# A minibinder against a bacterial pyridoxamine 5'-phosphate oxidase domain protein

The starting design is a 63-residue helical minibinder that sits against a bacterial pyridoxamine 5'-phosphate oxidase N-terminal domain-containing protein, mainly through its first two helices and the loop after each. Nothing here has been measured: the structures and the effects on binding are all predictions.

Target sequence: MMDLDKAITWASTTHHGVLITLRKDGRPQSSDIAYTVIGGKFCISATATRAKTINLLRDNRAVLHITSSETWSYISFDGIAEITQTAQQPEDSVCKELAKVFTAIQKKQHPNWDEFNQAMINDKRLVIRFVPDRAVGQIN

Starting binder sequence: MKIKGAELFSEEERATFEKQMIAFGLFSYDGSNPEQRAALFNIIYFLDDDDEQALFARLYRAS

The two are predicted to dock like this:
Amino acid sequence: MMDLDKAITWASTTHHGVLITLRKDGRPQSSDIAYTVIGGKFCISATATRAKTINLLRDNRAVLHITSSETWSYISFDGIAEITQTAQQPEDSVCKELAKVFTAIQKKQHPNWDEFNQAMINDKRLVIRFVPDRAVGQIN
Amino acid sequence: MKIKGAELFSEEERATFEKQMIAFGLFSYDGSNPEQRAALFNIIYFLDDDDEQALFARLYRAS
């Protein structure tokens, strides 16, 4: 068992991981995802129609696994997901949260937020907020 | 849009590159530019469509 705050701090220095969700029959399903940490939650841009989103709407338990091969470090987080509604209108709360996630990961502002917002709405995008409660692994 | 390495791809594939690259803030691509290469890598993770992810991964490898 690792100190959760230390694990989150380490994970906040990177943006890529594997999210493990549960299919209807209980079999785990892994997805490569990009995340950013906001208020201790791992925020992920996703669409309403993909397996990870469908699985989490049915059963919000998940594992987020993050590996650094360069340092022989890894953290596996247990937690639950909160899922927003899809982006509905430009500048709604979901579009604003999606813009935060985009900006943190790409490390720059979008040059045309109208185009960004329309793409988020067209894709039926939402934010998955993974809320960790437990961590195991090692930081080197 | 200038996408270095995209000449081996169909017009339909290049249209997909342009659409998703614009949506995620990338307006030209040269894999020798570290900033643009990192941005393209992040786009692969934003995409939920398996075929689009594979398509962008092919561009990433070709550059």

At the end of the binder's first helix, F24 rests on target F102 and M120, while the nearby binder backbone hydrogen-bonds to target Q106, K108 and H110. From the second helix, binder N42 hydrogen-bonds to target H16, Q106 and the backbone of I105. Binder Y45 lies along a target strand, and binder F46 meets the target helix that carries Q106. Further on, binder D48 and D50 form salt bridges with target K52 and R50, respectively.

Each mutant is made from the current lead, meaning the best design so far, and is compared with it.

## The second helix and the acidic loop

The first mutant is Y45M, at a binder tyrosine that lies across target H16, D32, I33 and A34. If the binder takes this edit, the complex is predicted to be less stable, so the tyrosine stays. The mutant has no reliable placement on the target, which leaves no new contacts to read. A thin, flexible methionine probably cannot cover this stretch of strand the way a broad ring does.

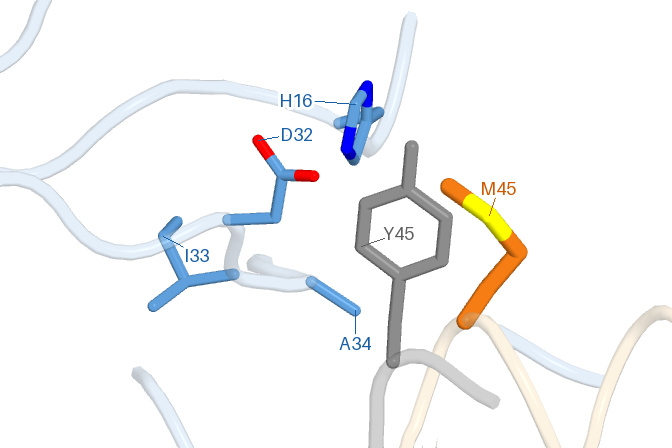
Y45M beside target H16, D32, I33 and A34, with the old side chain in gray, the new one in orange and target residues in blue. Dashes in these pictures mark polar contacts in a single prediction; only those that persist from model to model count as bonds in the text.

D48S changes a binder loop aspartate that nestles against target A46, T47 and R50. It hydrogen-bonds to the side chain and backbone of target T47, pairs with target K52, and bonds through its own backbone to target R50. In the D48S variant, the modelled interaction is weakened, and the edit is dropped. The bound arrangement is uncertain, but serine has no charge to offer the lysine, and its hydroxyl is unlikely to replace the whole carboxylate network.

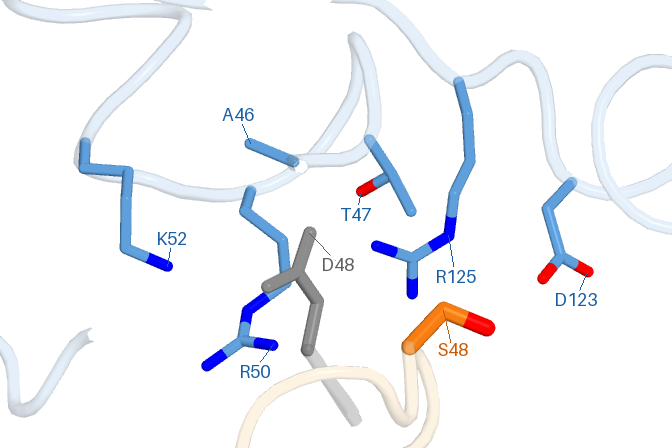
D48S among target A46, T47, R50 and K52.

Back on the second helix, I43R replaces a binder isoleucine that only grazes target Q106. Put simply, I43R pushes predicted binding downward, and the lead is unchanged. No dependable structure emerges, and so slight an original contact does not explain the loss. The isoleucine may matter more to the binder's own packing.

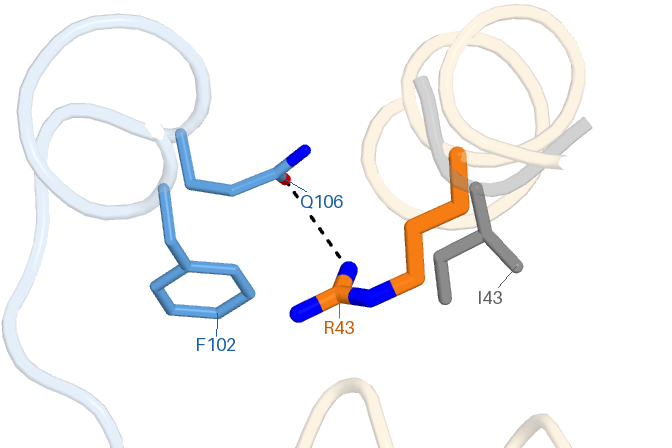
I43R with target F102 and Q106.

D48E keeps the charge of the binder aspartate that engages target T47 and K52, and lengthens it by a methylene. In the calculations, D48E weakens binding, so aspartate remains. Where the glutamate would sit is unresolved. Taken with the serine mutant, this suggests that the site wants a carboxylate at a particular distance from the backbone, since hydrogen bonds are far fussier about geometry than charge attraction is.

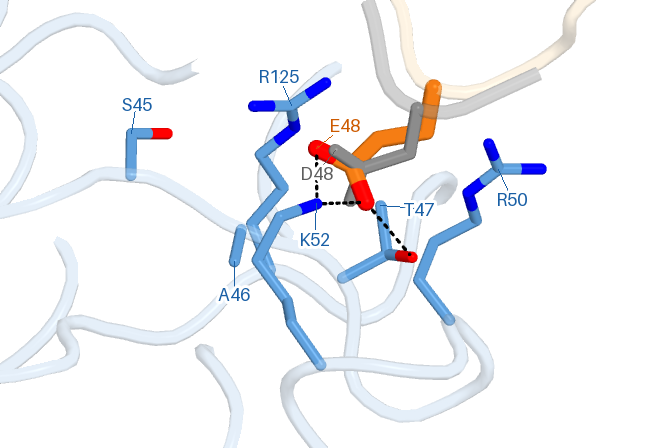
D48E with target A46, T47, R50 and K52.

F46M alters the binder phenylalanine that leans on target F102, I105 and Q106 and makes a backbone hydrogen bond to target R125. For this complex, F46M is predicted to enhance affinity, and the mutant becomes the current lead. The methionine still meets target I105 and Q106 and keeps the backbone bond, though it misses target F102 in this model.

Elsewhere, binder K19 gains a salt bridge to target D123, binder F27 reaches target H110, and binder Y45 forms a backbone-to-backbone hydrogen bond with target A34. My reading is that a pliable side chain here lets the rest of the interface settle more closely.

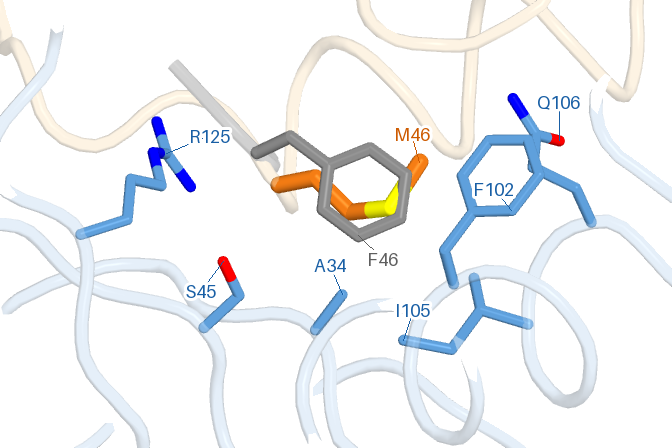
F46M alongside target F102, I105, Q106 and R125.

## The helix ends and their adjoining loops

A23Y puts a large ring near the end of the binder's first helix, where alanine hydrogen-bonds through its backbone to target H110. With A23Y, the modelled complex seems far more loosely bound, and alanine is retained. The mutant finds no well-defined position. A backbone contact requires a close approach, so there may simply be no room for tyrosine.

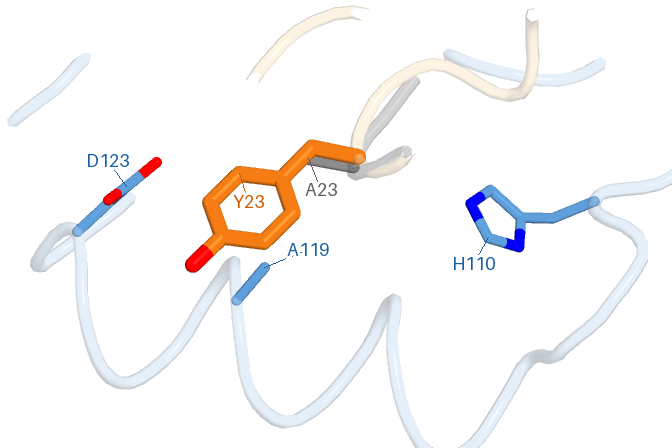
A23Y near target H110, A119 and D123.

L47D adds an acid just after the binder's second helix, replacing a leucine that only brushes target R125. Should the binder acquire L47D, the complex is expected to be much less stable, so the edit is set aside. An aspartate near an arginine might form a salt bridge, but there is no trustworthy model to show one. The leucine's meagre target contact cannot account for the result; perhaps it anchors the loop that presents binder D48.

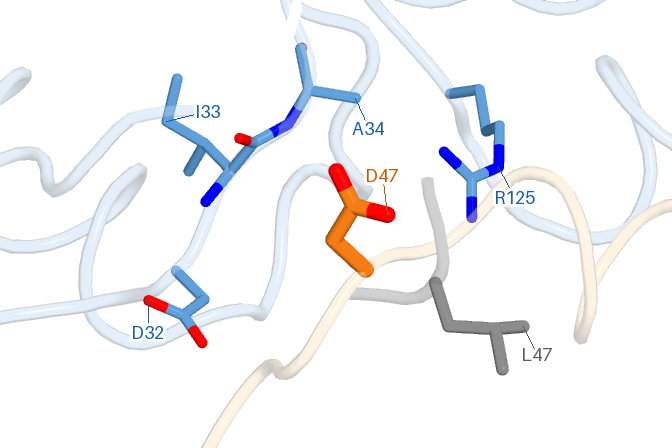
L47D with target D32, I33, A34 and R125.

F27Y adds a hydroxyl to the binder ring that rests on target H110 and P111, in the loop after the first helix. In this variant, the predicted interaction is greatly strengthened, and F27Y joins F46M in the current lead. The tyrosine keeps the old packing and now also touches target E115 and hydrogen-bonds to it. The likely advantage is that a ring already in place can deliver a donor to the carboxylate with little rearrangement.

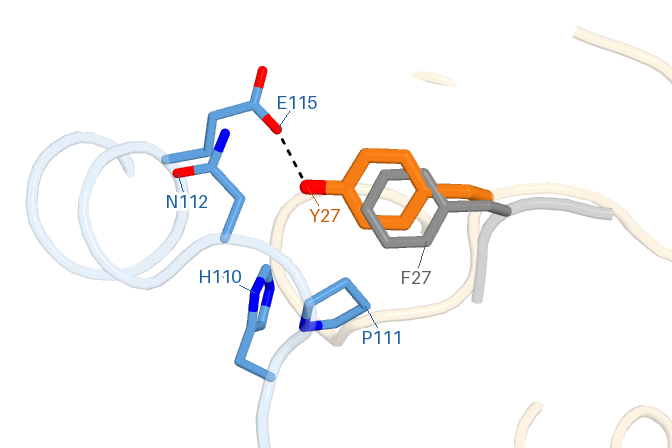
F27Y beside target H110, P111, N112 and E115.

## Around target Q106

A39Y enlarges a residue on the binder's second helix whose backbone hydrogen-bonds to target Q106. In short, A39Y pushes computed binding sharply downward and is not kept. The tyrosine preserves that bond and adds packing against target Q106 and K108, but binder F24 loses its backbone bond to target Q106. The ring probably disturbs the way the two binder helices share this glutamine, and the added surface does not make up for it.

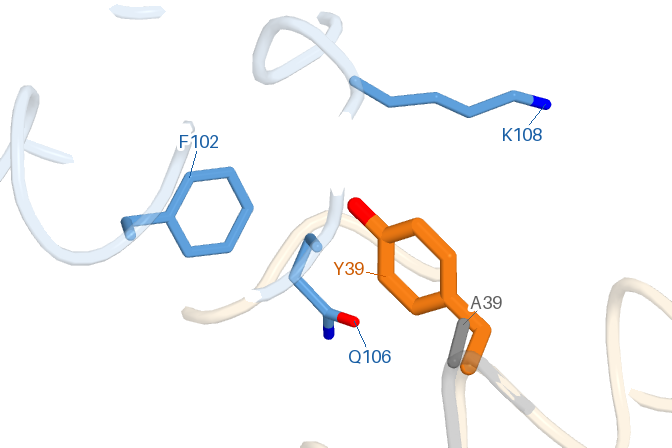
A39Y with target F102, Q106 and K108.

The next mutant combines K19R and I43S. Binder K19 pairs with target D123, while binder I43 makes only glancing contact with target Q106. The calculations predict that the pair weakens binding considerably, and neither edit goes forward. With no credible bound structure, I cannot divide the blame. Arginine keeps the charge at binder position 19, and both mutants that lose I43 fare badly, so removing that hydrophobic side chain is a plausible suspect, though unproven.

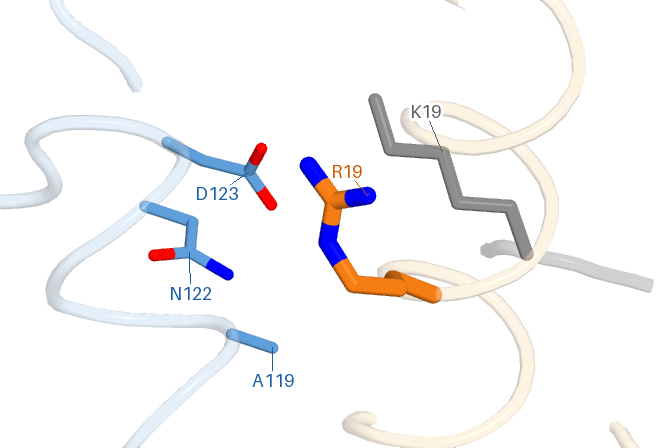
K19R near target A119, N122 and D123.

M46Y returns a ring, now with a hydroxyl, to the spot where the binder methionine meets target I105 and Q106 and bonds through its backbone to target R125. For the bound pair, M46Y is computed to be a strongly affinity-reducing change, so methionine stays. The tyrosine lies against target A34, F102 and I105 and keeps the backbone bond.

However, binder F24 and A39 both lose their backbone bonds to target Q106, and F24 also loses the packing it now makes on target R125. Methionine outranks both phenylalanine and tyrosine here, which fits the idea that a rigid ring hinders the seating of neighbouring residues.

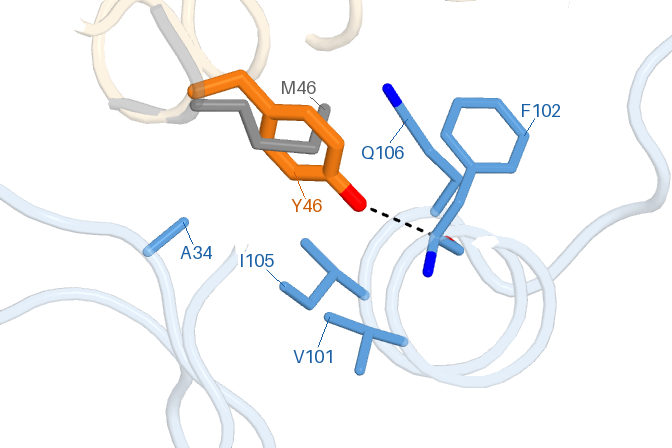
M46Y among target A34, F102, I105 and Q106.

F24I swaps a ring for a branched aliphatic side chain. In the current lead, binder F24 sits against target F102, M120 and R125, with its backbone bonded to target Q106. With F24I, the predicted complex looks much more loosely held, and the edit is discarded. The binder's placement is too uncertain to interpret. Isoleucine probably cannot span the same patch, and its branching close to the backbone may also suit the helix less well.

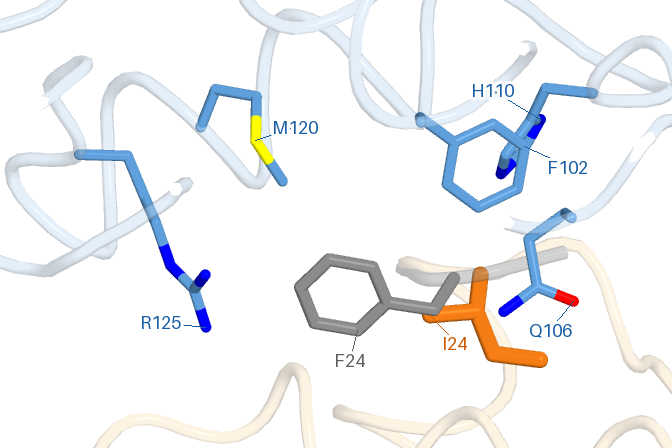
F24I with target F102, Q106, M120 and R125.

## The flanks of the interface

I22R and D50P arrive together. Binder I22 makes a backbone hydrogen bond to target H110 and lies against target E115. Binder D50, in the third helix, began paired with target R50 but has no persistent target contact in the current lead. Assuming the binder acquires both edits, the complex is predicted to be more stable, and both join F27Y and F46M in the lead.

Binder R22 keeps the backbone bond and forms a salt bridge with target E115, while binder P50 just skims target R50. A positive charge beside the glutamate makes chemical sense, and proline can suit the beginning of a helix. Neither edit is tested alone, so the credit belongs to the pair.

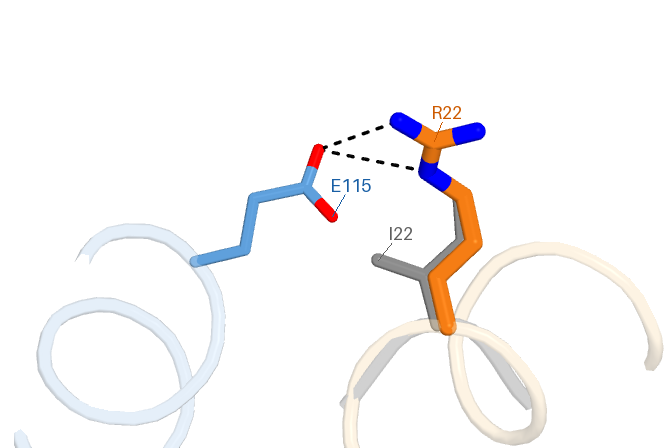
I22R beside target E115.

F41Y adds a hydroxyl to the binder phenylalanine that leans on target H16. In the F41Y variant, the modelled interaction is essentially preserved, and the current lead keeps phenylalanine. The tyrosine touches the same histidine and gains no hydrogen bond. Unlike the hydroxyl at binder position 27, this one apparently has no partner in a suitable place.

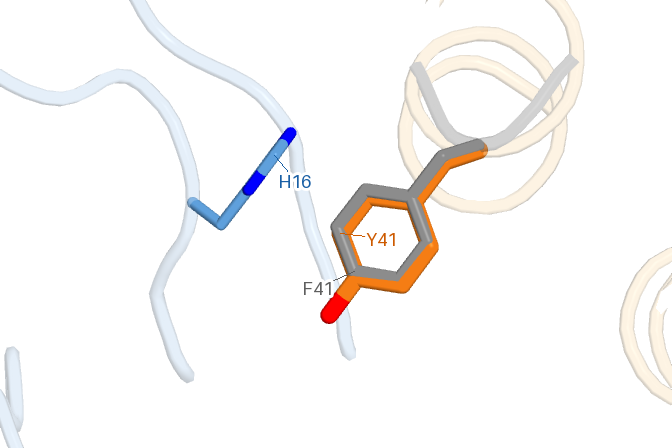
F41Y beside target H16.

## Along the target's 102–110 segment

G25D and A39L enlarge two small binder residues that act through their backbones: G25 now bonds to target H110, and A39 to target Q106. Basically, these edits push predicted binding steeply downward, and both are left behind. No convincing complex is available, and either edit could be responsible. Glycine may allow a turn that aspartate adopts less easily, while leucine may crowd the glutamine as tyrosine seems to at the same position.

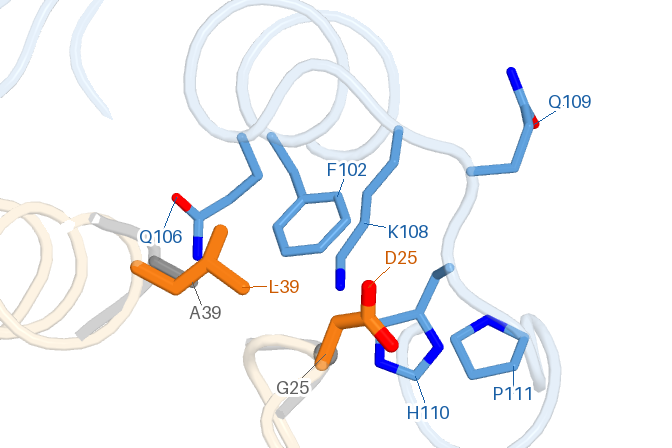
G25D and A39L with target Q106, K108 and H110.

A39S comes paired with M46F, which restores the starting residue. Binder A39 has its backbone bond to target Q106, and binder M46 by now touches target F102 as well as I105 and Q106. In this computed comparison, the pair weakens binding, so the lead stands.

Binder S39 hydrogen-bonds to target Q106, and binder F46 keeps the methionine's contacts while adding target S45. Binder G25 gains a backbone bond to target K108, but binder Q53 loses its bond to the backbone of target D32. The result agrees with the earlier preference for methionine, although the serine's share cannot be separated out.

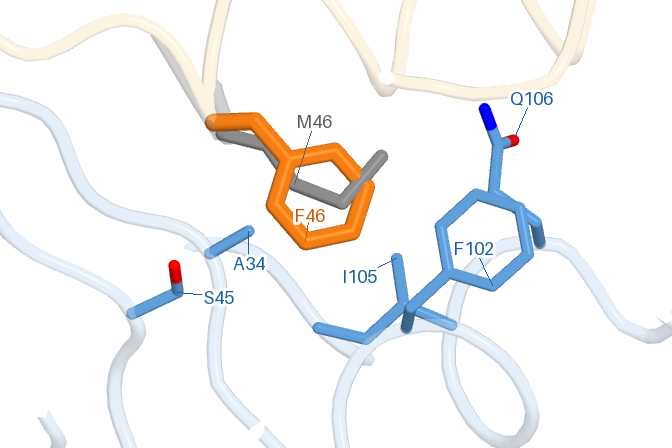
M46F among target S45, F102, I105 and Q106.

## The whole interface

The best design overall carries I22R, F27Y, F46M and D50P. It ranks far above the start in predicted binding, and its interface is modelled with confidence. Target R50, originally paired with binder D50, now forms a salt bridge with binder D49.

Final binder sequence: MKIKGAELFSEEERATFEKQMRAFGLYSYDGSNPEQRAALFNIIYMLDDPDEQALFARLYRAS

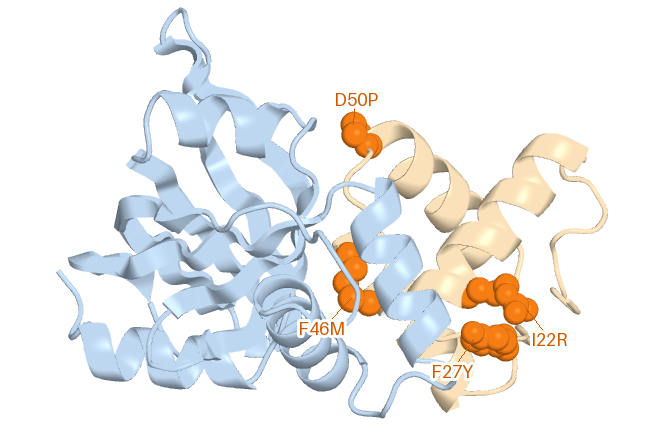
The whole final complex, with the target in pale blue, the binder in pale orange and the side chains that differ from the start as orange spheres.

The predictions favor a binder with a closely fitted hydrophobic centre: phenylalanine at 24 against target F102 and M120, tyrosine at 45 along target D32 to A34, and flexible methionine at 46 beside target I105. They favor leaving intact the hydrogen bonds that target Q106 makes with binder N42 and the backbones of binder F24 and A39. Small residues at binder positions 23 and 39 appear to permit this close approach, as may glycine at 25, which is changed only in a pair.

At the edges, they favor polar groups with a definite partner. Binder position 48 wants aspartate, over serine or glutamate, for target T47 and K52. Target E115 is well served by tyrosine at binder position 27 and probably by arginine at 22, tested only alongside P50. Binder position 41 accepts either phenylalanine or tyrosine.

The edits to avoid, on these predictions, are bulky side chains at binder positions 23 and 39, a ring at 46, and the loss of the rings at 24 and 45. Polar replacements for binder I43 and L47 are also disfavored, even though those residues hardly meet the target.